A surface that mixes greasy side chains with polar and charged ones poses a chemical problem: a binder must cover the hydrocarbon while making up for the water it strips from the polar groups. The surface here is a mostly helical site on a general secretion pathway domain protein from Bacillaceae, and the binder is a nanobody. All structures and binding effects described below are computed predictions, not measurements.

Target sequence: MRYRMGPLEKEEVAGYIEHRMKQAGAKHPIFTPSALEAIALQSRGWPRVINTLATTCLLYGYQLKKEAIDEEVVRMAAEEMGY

Starting nanobody: QVQLQESGGGLVQAGGSLRLSCAASGSLSDYDSMGWYRQAPGKQRELVAAIKITGKLLYANSVKGRFTISRDNAANTVYLQMNSLKPEDTAVYYCNVIRVEFGEPPEDYWGQGTQVTVSS

Modelled complex:
């Protein structure tokens, strides 16, 4: 999937996700460092892909009562979305 | 706000089957996930089965192979076919829908629940 907007740098993806989570006041689940890294890798920095992966991960965390989103949840989310 | 109404619960002997229905007052396509949870006395509410807008199916390990979730979009209805029922499946079953957007708290809506009792 390709967007016309430029991608975030790898170093920026984790900060983007953490900022959005804090801004929304989300209490559970939280992304582990390895989950953030996996999202950066899978998304290649494209904001639409980051948002889709993060949202899918959060739904998994909510439905399965996970205390934190780890890289395995990211892998499941990527597979579900066809990445 | 969507209203959800469950039906199809009841008393059944072990090994039997039940089909639960959940009629929604609005379009199911507005939600990212729709499905069934259950709560037995003294236990936490747990996911039983869900069907996501993506088509992904989730099942609790304890019900895989015995329960099947499905939906009828034209009728705005979600079904849970429960086969090979066990006494451990005894619980109040709740229909729910979930909408999630990144950077927002999850929004979920619940039915009032339907009792399923499986006698040995």
């Amino acid at each position: 999937m390709r967007y016309r907007m430029g991608p975030l740098e790898k170093e920026e993806v984790a900060g983007y996700i953490e900022h959005r989570m804090k801004q929304a006041g989300a209490k559970h689940p939280i992304f582990t460092p390895s989950a953030l890294e996996a999202i950066a890798l899978q998304s290649r920095g494209w904001p639409r892909v980051i948002n889709t992966l993060a949202t899918t991960c959060l739904l998994y965390g909510y439905q399965l009562k996970k205390e934190a989103i780890d890289e395995e949840v990211v892998r499941m989310a990527a597979e579900e979305m066809g990445y | 706000q969507v209203q959800l109404q469950e039906s199809g619960g009841g008393l059944v002997q072990a090994g039997g089957s039940l089909r639960l229905s959940c009629a929604a007052s609005g379009s199911l396509s507005d939600y990212d996930s729709m499905g069934w949870y259950r709560q037995a006395p003294g236990k936490q509410r747990e996911l039983v089965a869900a069907i996501k807008i993506t088509g992904k199916l989730l099942y609790a390990n304890s019900v895989k192979g015995r329960f099947t979730i499905s939906r009828d979009n034209a009728a705005n209805t979600v079904y849970l076919q429960m086969n090979s029922l066990k006494p451990e499946d005894t619980a109040v079953y709740y229909c729910n829908v979930i909408r999630v957007e990144f950077g927002e708290p999850p929004e979920d809506y619940w039915g009032q629940g339907t009792q399923v009792t499986v006698s040995s």

Residues are numbered sequentially along each chain, without an antibody numbering scheme. At the start, the binder's CDR3 lies against target residues from I17 to Q63, its CDR1 meets L59 and Q63, and its CDR2 reaches L59, Y60, E80 and M81. Each trial edits the best design so far and is compared with it.

## Trial 1: Position 33

Is S33N a neutral change for binding? No, it is predicted to be highly detrimental. The binder's S33, in CDR1, rests against target L59 and hydrogen-bonds to Q63. Asparagine can also form hydrogen bonds, but its amide needs more room than a hydroxyl. The variant yields no reliable bound structure, so crowding is only a possible explanation. The starting design stays.

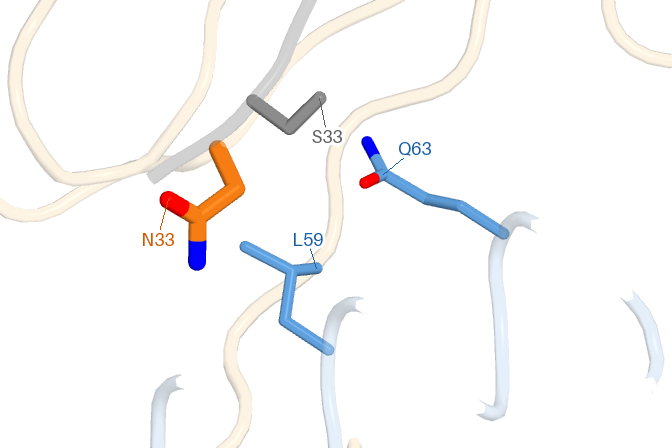
S33N beside target L59 and Q63, with the old side chain gray, the new one orange and the target's residues blue. Throughout, dashed lines are the polar contacts of just the one model drawn; the text counts only contacts that most of the models share.

## Trial 2: Positions 33 and 54

Should we worry that S33T/T54F might wreck binding? Yes, binding is predicted to worsen greatly. The binder's T54, in CDR2, hydrogen-bonds to target E80 and touches M81. Phenylalanine cannot supply that bond, while threonine at 33 adds a methyl group near target L59. The complex cannot be modelled with confidence, and this trial cannot divide the blame. Both edits are dropped.

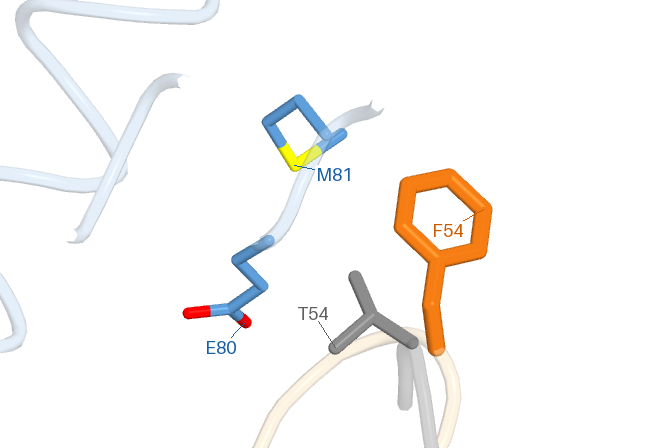
T54F, laid onto the earlier design's pose, near target E80 and M81.

## Trial 3: Position 102

Is F102L an upgrade? Yes, a predicted upgrade. In CDR3, the binder's F102 sits among target I17, R20, M21, N51 and A54, with backbone hydrogen bonds to R20 and T55. Leucine gives up I17 and the T55 bond but keeps the rest, and the binder's V100 now reaches target L58. A smaller hydrophobic side chain may let the loop settle more comfortably. F102L is carried forward.

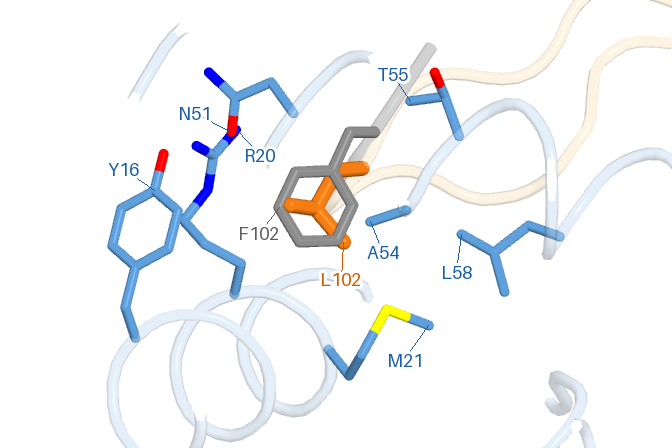
F102L among target Y16, R20, M21, N51, A54, T55 and L58.

## Trial 4: Position 100

Does V100W enhance affinity, reduce it or leave it alone? It is predicted to reduce it. Tryptophan at this CDR3 position touches target L58, L59 and Y62, just as valine does. Elsewhere, hydrogen bonds form to target T55 and Y62, but the binder's K52 loses its packing against E80, and its P106 leaves Y62. The bulky ring may disturb its neighbours without covering anything new. Valine stays.

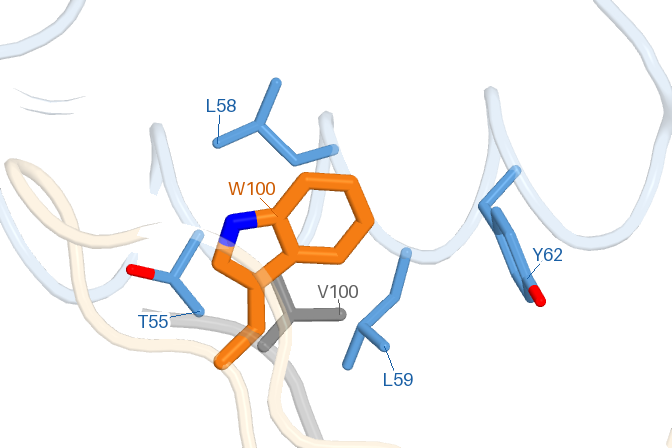
V100W near target T55, L58, L59 and Y62.

## Trial 5: Position 33

Is S33T on its own a neutral change? No, the prediction is strongly unfavorable, and no dependable pose emerges. Threonine retains the hydroxyl that serine offers target Q63, so the trouble may be fitting its extra methyl beside L59. This edit could account for the result of trial 2, which leaves the effect of T54F unknown. Serine stays.

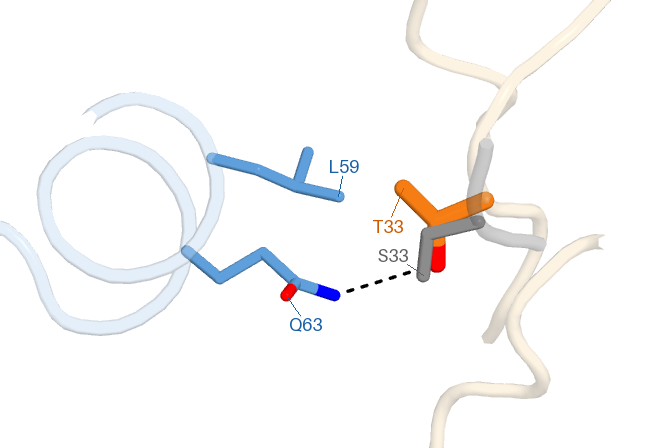
S33T beside target L59 and Q63.

## Trial 6: Positions 54 and 102

Is there reason to fear T54M/L102V? Yes, modelled binding is far worse, with no trustworthy placement of the binder. Methionine at 54 removes the hydroxyl that bonds to target E80. Valine at 102 is shorter than leucine and may not reach as well toward target M21 and A54. Either edit could be responsible, and neither is kept.

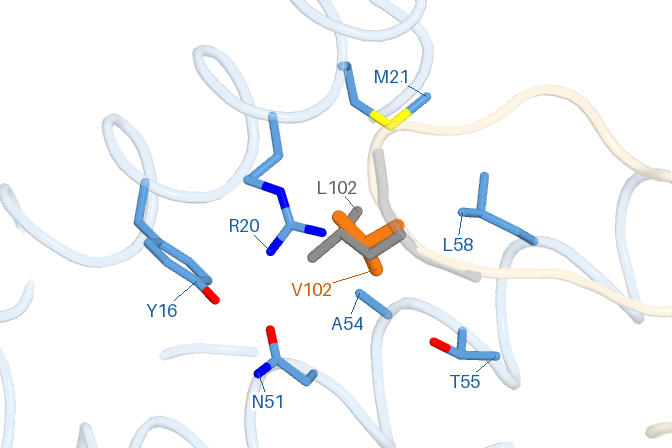
L102V among target Y16, R20, M21, N51, A54, T55 and L58.

## Trial 7: Positions 34 and 52

Would M34L/K52M be an upgrade? No, it is computed to be a severe downgrade, leaving the pose uncertain. The binder's K52, in CDR2, lies against target L59 and Y60 and forms a salt bridge with E80. Methionine keeps a long chain but loses the charge. The binder's M34, in CDR1, has no lasting target contact, though changing it might affect the fold. The lost salt bridge is an unproven suspect, and both edits are dropped.

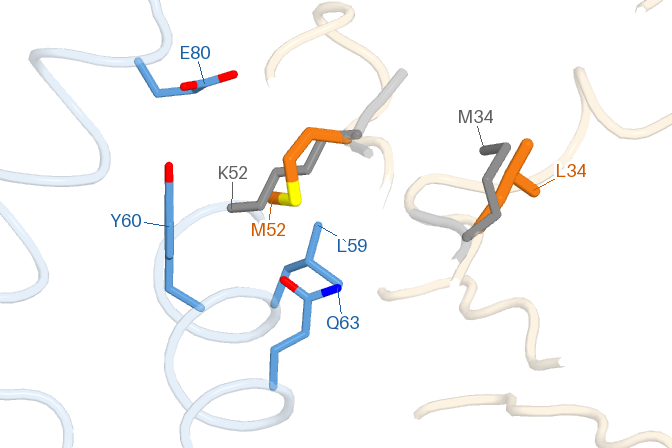
K52M and M34L, shown with target L59, Y60, Q63 and E80.

## Trial 8: Positions 33 and 52

Does S33N/K52R raise or lower affinity, or neither? It lowers predicted affinity. Arginine keeps the salt bridge to target E80 and adds a hydrogen bond to Q63, but no longer touches Y60. N33 bonds to Q63 without packing against L59. The binder's T54 also loses its E80 bond and M81 contact, and its I98 leaves L59. Preserving the charge does not preserve the surrounding fit in this pair, and neither edit is kept.

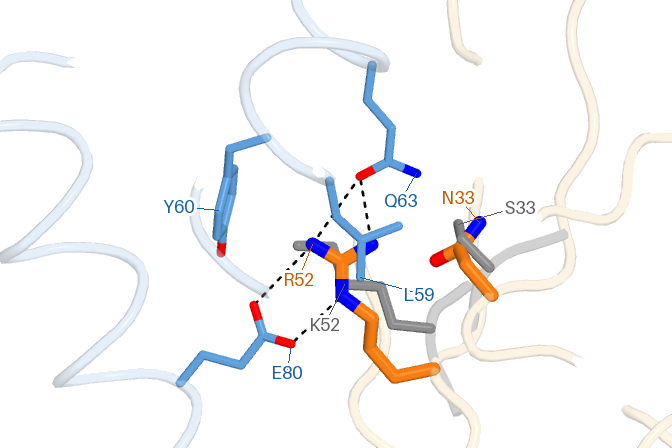
K52R and S33N near target L59, Y60, Q63 and E80.

## Trial 9: Position 52

Is K52I neutral for binding? No, it is expected to do great harm, and no convincing complex results. Isoleucine is short, branched and uncharged, so it cannot both stretch along target L59 and Y60 and pair with E80. This single edit suggests that lysine's reach, its charge or both matter here. Lysine stays.

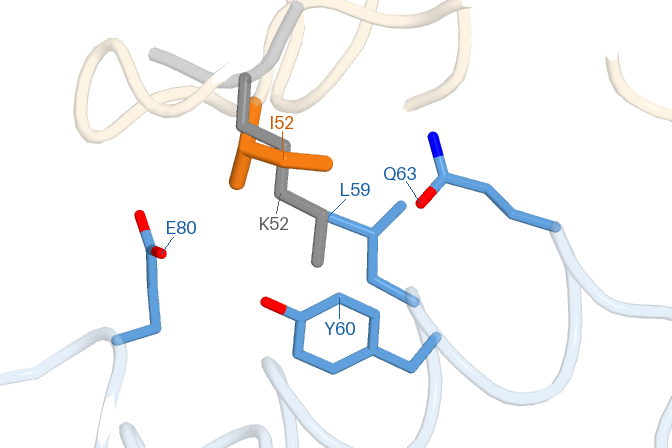
K52I near target L59, Y60, Q63 and E80.

## Trial 10: Positions 100 and 102

Should V100L/L102M make us nervous? Yes, the model has binding weakening. Methionine at 102 adds contacts with target I17 and L58 and restores the backbone bond to T55. Leucine at 100 keeps target L58 and gains T55, but loses L59 and Y62. Those losses may outweigh the gains, although the edits cannot be judged separately. Both are dropped.

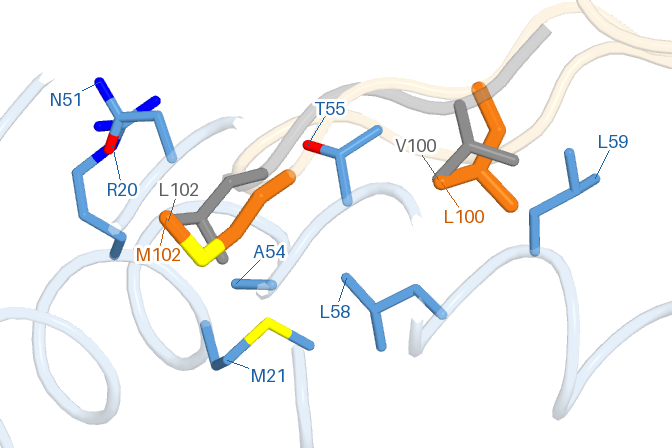
L102M and V100L among target R20, M21, N51, A54, T55, L58 and L59.

## Trial 11: Position 32

Is D32N an upgrade? Yes, according to the prediction. The binder's D32, in CDR1, only grazes target L59, and asparagine only grazes T55 and L59. Elsewhere, the binder's L102 regains its backbone bond to T55 and touches target L58, and its D108 hydrogen-bonds to Y62, though V100 leaves that tyrosine. Removing a charge beside a partly greasy surface may make burial cheaper. D32N is carried forward.

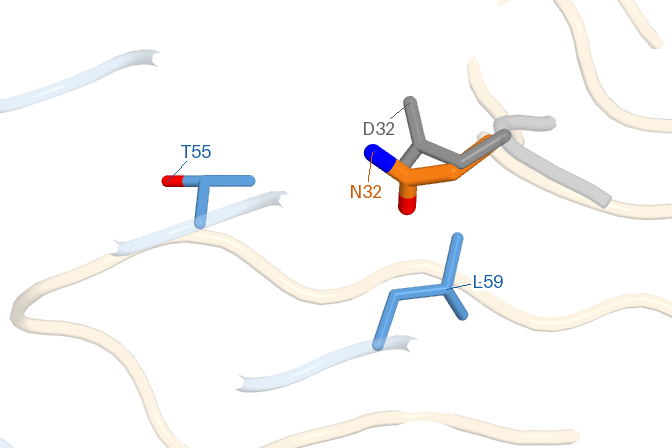
D32N near target T55 and L59.

## Trial 12: Positions 106 and 108

Where does P106I/D108I fall: affinity-enhancing, affinity-reducing or neutral? It is predicted to be affinity-enhancing. Both CDR3 positions contact target Y62 before and after, although the aspartate's hydrogen bond disappears. The binder's K52 picks up contact with Y60, while its L102 leaves target L58. Hydrocarbon around the tyrosine ring may be worth more than the lost bond, but neither edit can take the credit alone. Both are carried forward.

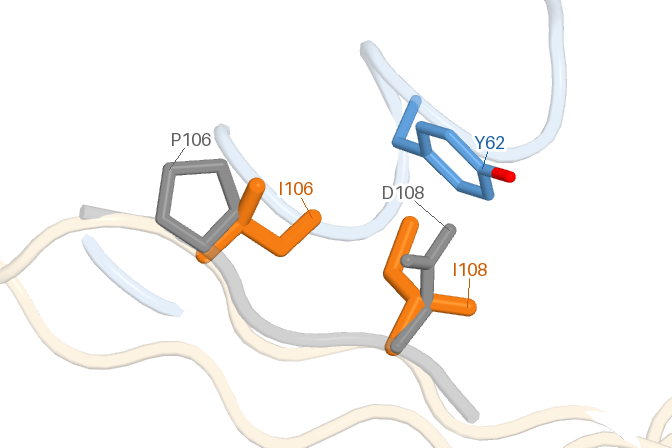
D108I and P106I beside target Y62.

## Trial 13: Position 108

Is I108R a neutral change? No, it is modelled as detrimental. Arginine still lies against target Y62, so the contacts alone do not explain the decline. One possibility is that a flexible, charged side chain pays more to settle against the ring than a compact, nonpolar one. Isoleucine stays.

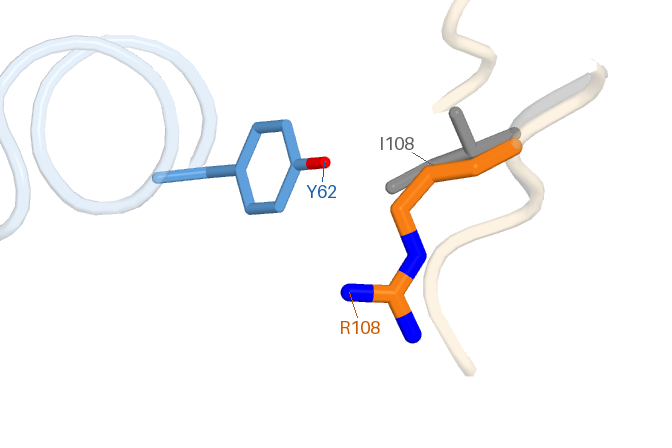
I108R beside target Y62.

## Trial 14: Position 108

Need we worry about I108P? No, it seems to leave predicted binding about where it was. Proline maintains the contact with target Y62, and the binder's V100 gains one with T55. This fits the idea that position 108 suits compact hydrocarbon without requiring a particular shape. With no clear gain, isoleucine stays.

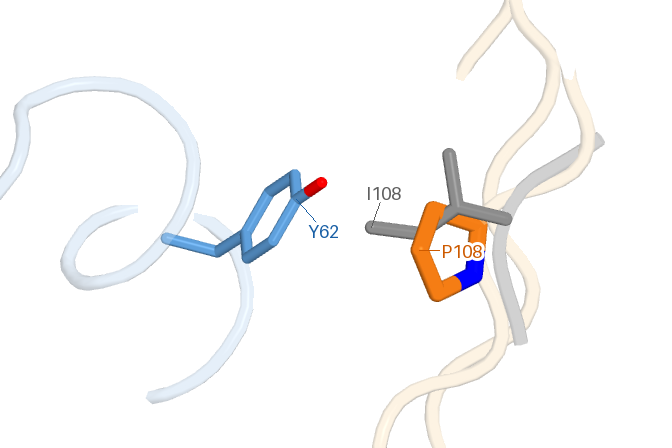
I108P beside target Y62.

## Trial 15: Position 104

Is E104R an upgrade? No, the prediction makes it more of a sidegrade. Glutamate and arginine at this CDR3 position both merely brush target A24. The side chain probably faces mostly into water, which would explain why reversing its charge matters so little. The edit is not kept.

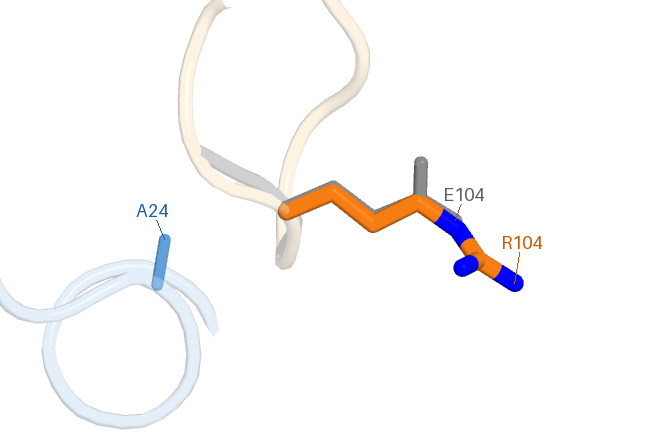
E104R near target A24.

## Trial 16: Position 54

Does T54E help affinity, hurt it or do neither? It hurts computed affinity. Threonine hydrogen-bonds to target E80 and nestles against E80 and M81. Glutamate loses these contacts and puts a negative charge close to E80, while the binder's K52 loses Y60. Repulsion in place of a hydrogen bond is the likely cause. Threonine stays.

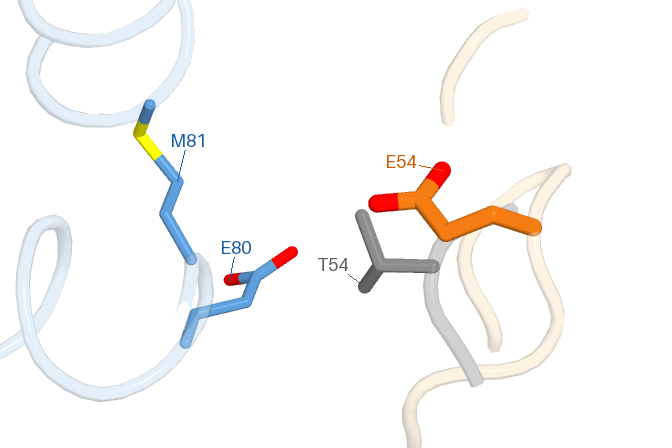
T54E near target E80 and M81.

## Trial 17: Position 105

Is P105Y neutral as far as binding goes? No, it is predicted to be detrimental. The binder's P105, in CDR3, rests on target A24, and tyrosine touches both A24 and G25. The wider contact does not explain the decline. Proline restricts the backbone, so it may help hold the loop in shape. It stays.

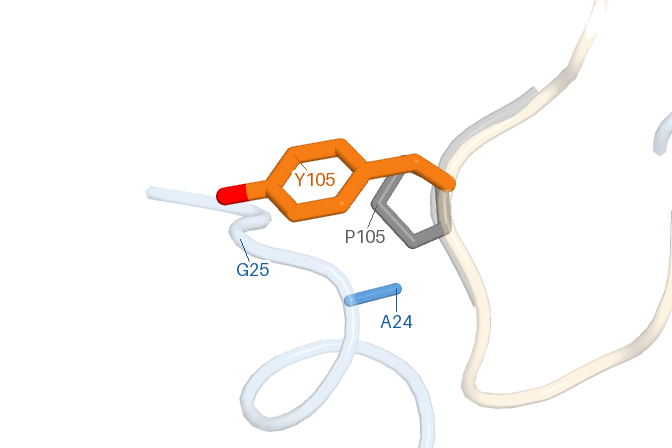
P105Y near target A24 and G25.

## Trial 18: Position 33

Should we worry about S33N in the present design? Yes, predicted binding falls sharply. Asparagine keeps serine's contact with target L59 and its hydrogen bond to Q63. However, the binder's K52 loses Y60, and its T54 neither bonds to nor packs against E80. Since T54 also loses its bond in trial 8, the larger residue may be nudging CDR2 out of place. Serine stays.

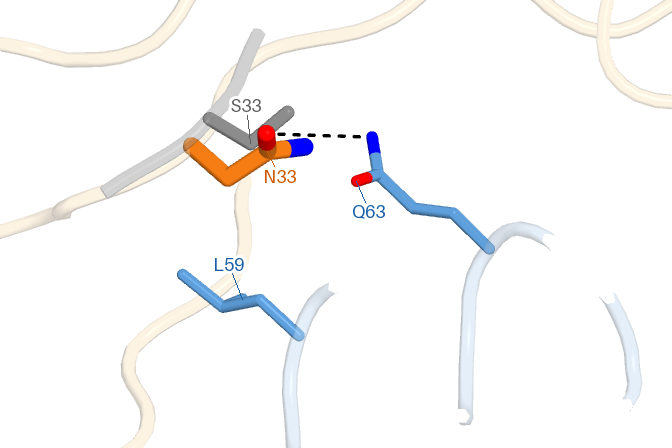
S33N beside target L59 and Q63.

## Trial 19: Position 101

Is E101S an upgrade? No, it is a sidegrade, with little change in modelled binding. Glutamate and serine at this CDR3 position each make only glancing contact with target T55, so neither length nor charge seems to matter much. The edit is not kept.

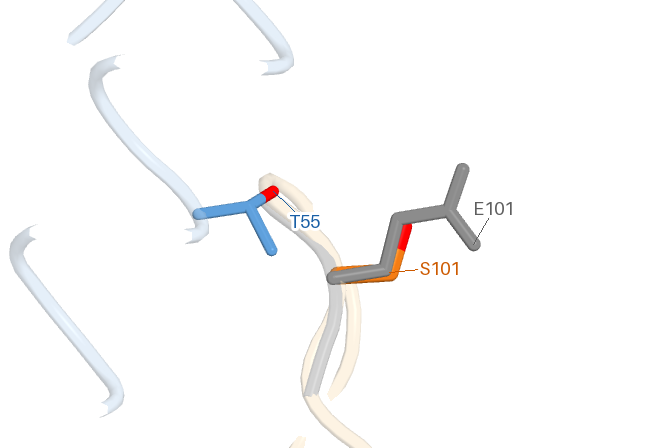
E101S near target T55.

## The resulting design

The best design overall comes from trial 12 and carries D32N/F102L/P106I/D108I. It is predicted to bind far better than the starting nanobody, and its interface is modelled with confidence.

Final sequence: QVQLQESGGGLVQAGGSLRLSCAASGSLSDYNSMGWYRQAPGKQRELVAAIKITGKLLYANSVKGRFTISRDNAANTVYLQMNSLKPEDTAVYYCNVIRVELGEPIEIYWGQGTQVTVSS

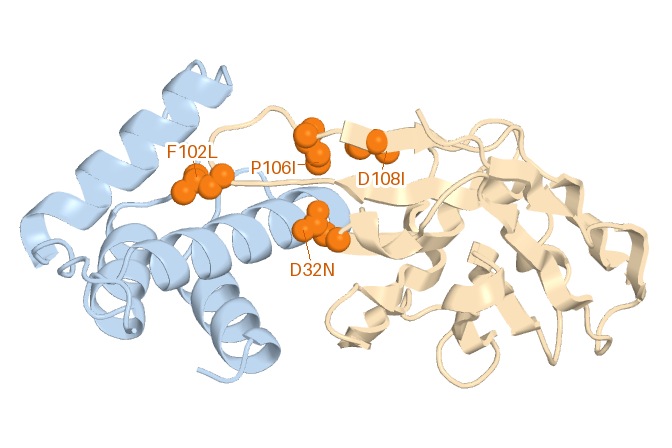
The whole final complex, with the target pale blue, the binder pale orange and the side chains that differ from the start as orange spheres.

## What this target wants

The predictions favor a closely fitted polar group of binder residues: a small serine at 33 for target L59 and Q63, lysine at 52 for the salt bridge to E80, and threonine at 54 to hydrogen-bond to the same glutamate. Neutral asparagine is preferred to aspartate at 32.

In CDR3, they favor moderately sized hydrophobic side chains: valine at 100 on target L58 and L59, leucine at 102 against R20, M21 and A54, proline at 105 on A24, and isoleucines at 106 and 108 around Y62, with proline also tolerated at 108. Binder positions 101 and 104 appear permissive. The binder's R45, K56, L58 and I98 also contact the target but are untested.

The predictions argue against enlarging 33, putting isoleucine at 52, placing negative charge at 54 or arginine at 108, and adding aromatic bulk at 100, 102 or 105. They favor preserving the fit of neighbouring residues over simply touching more of the target.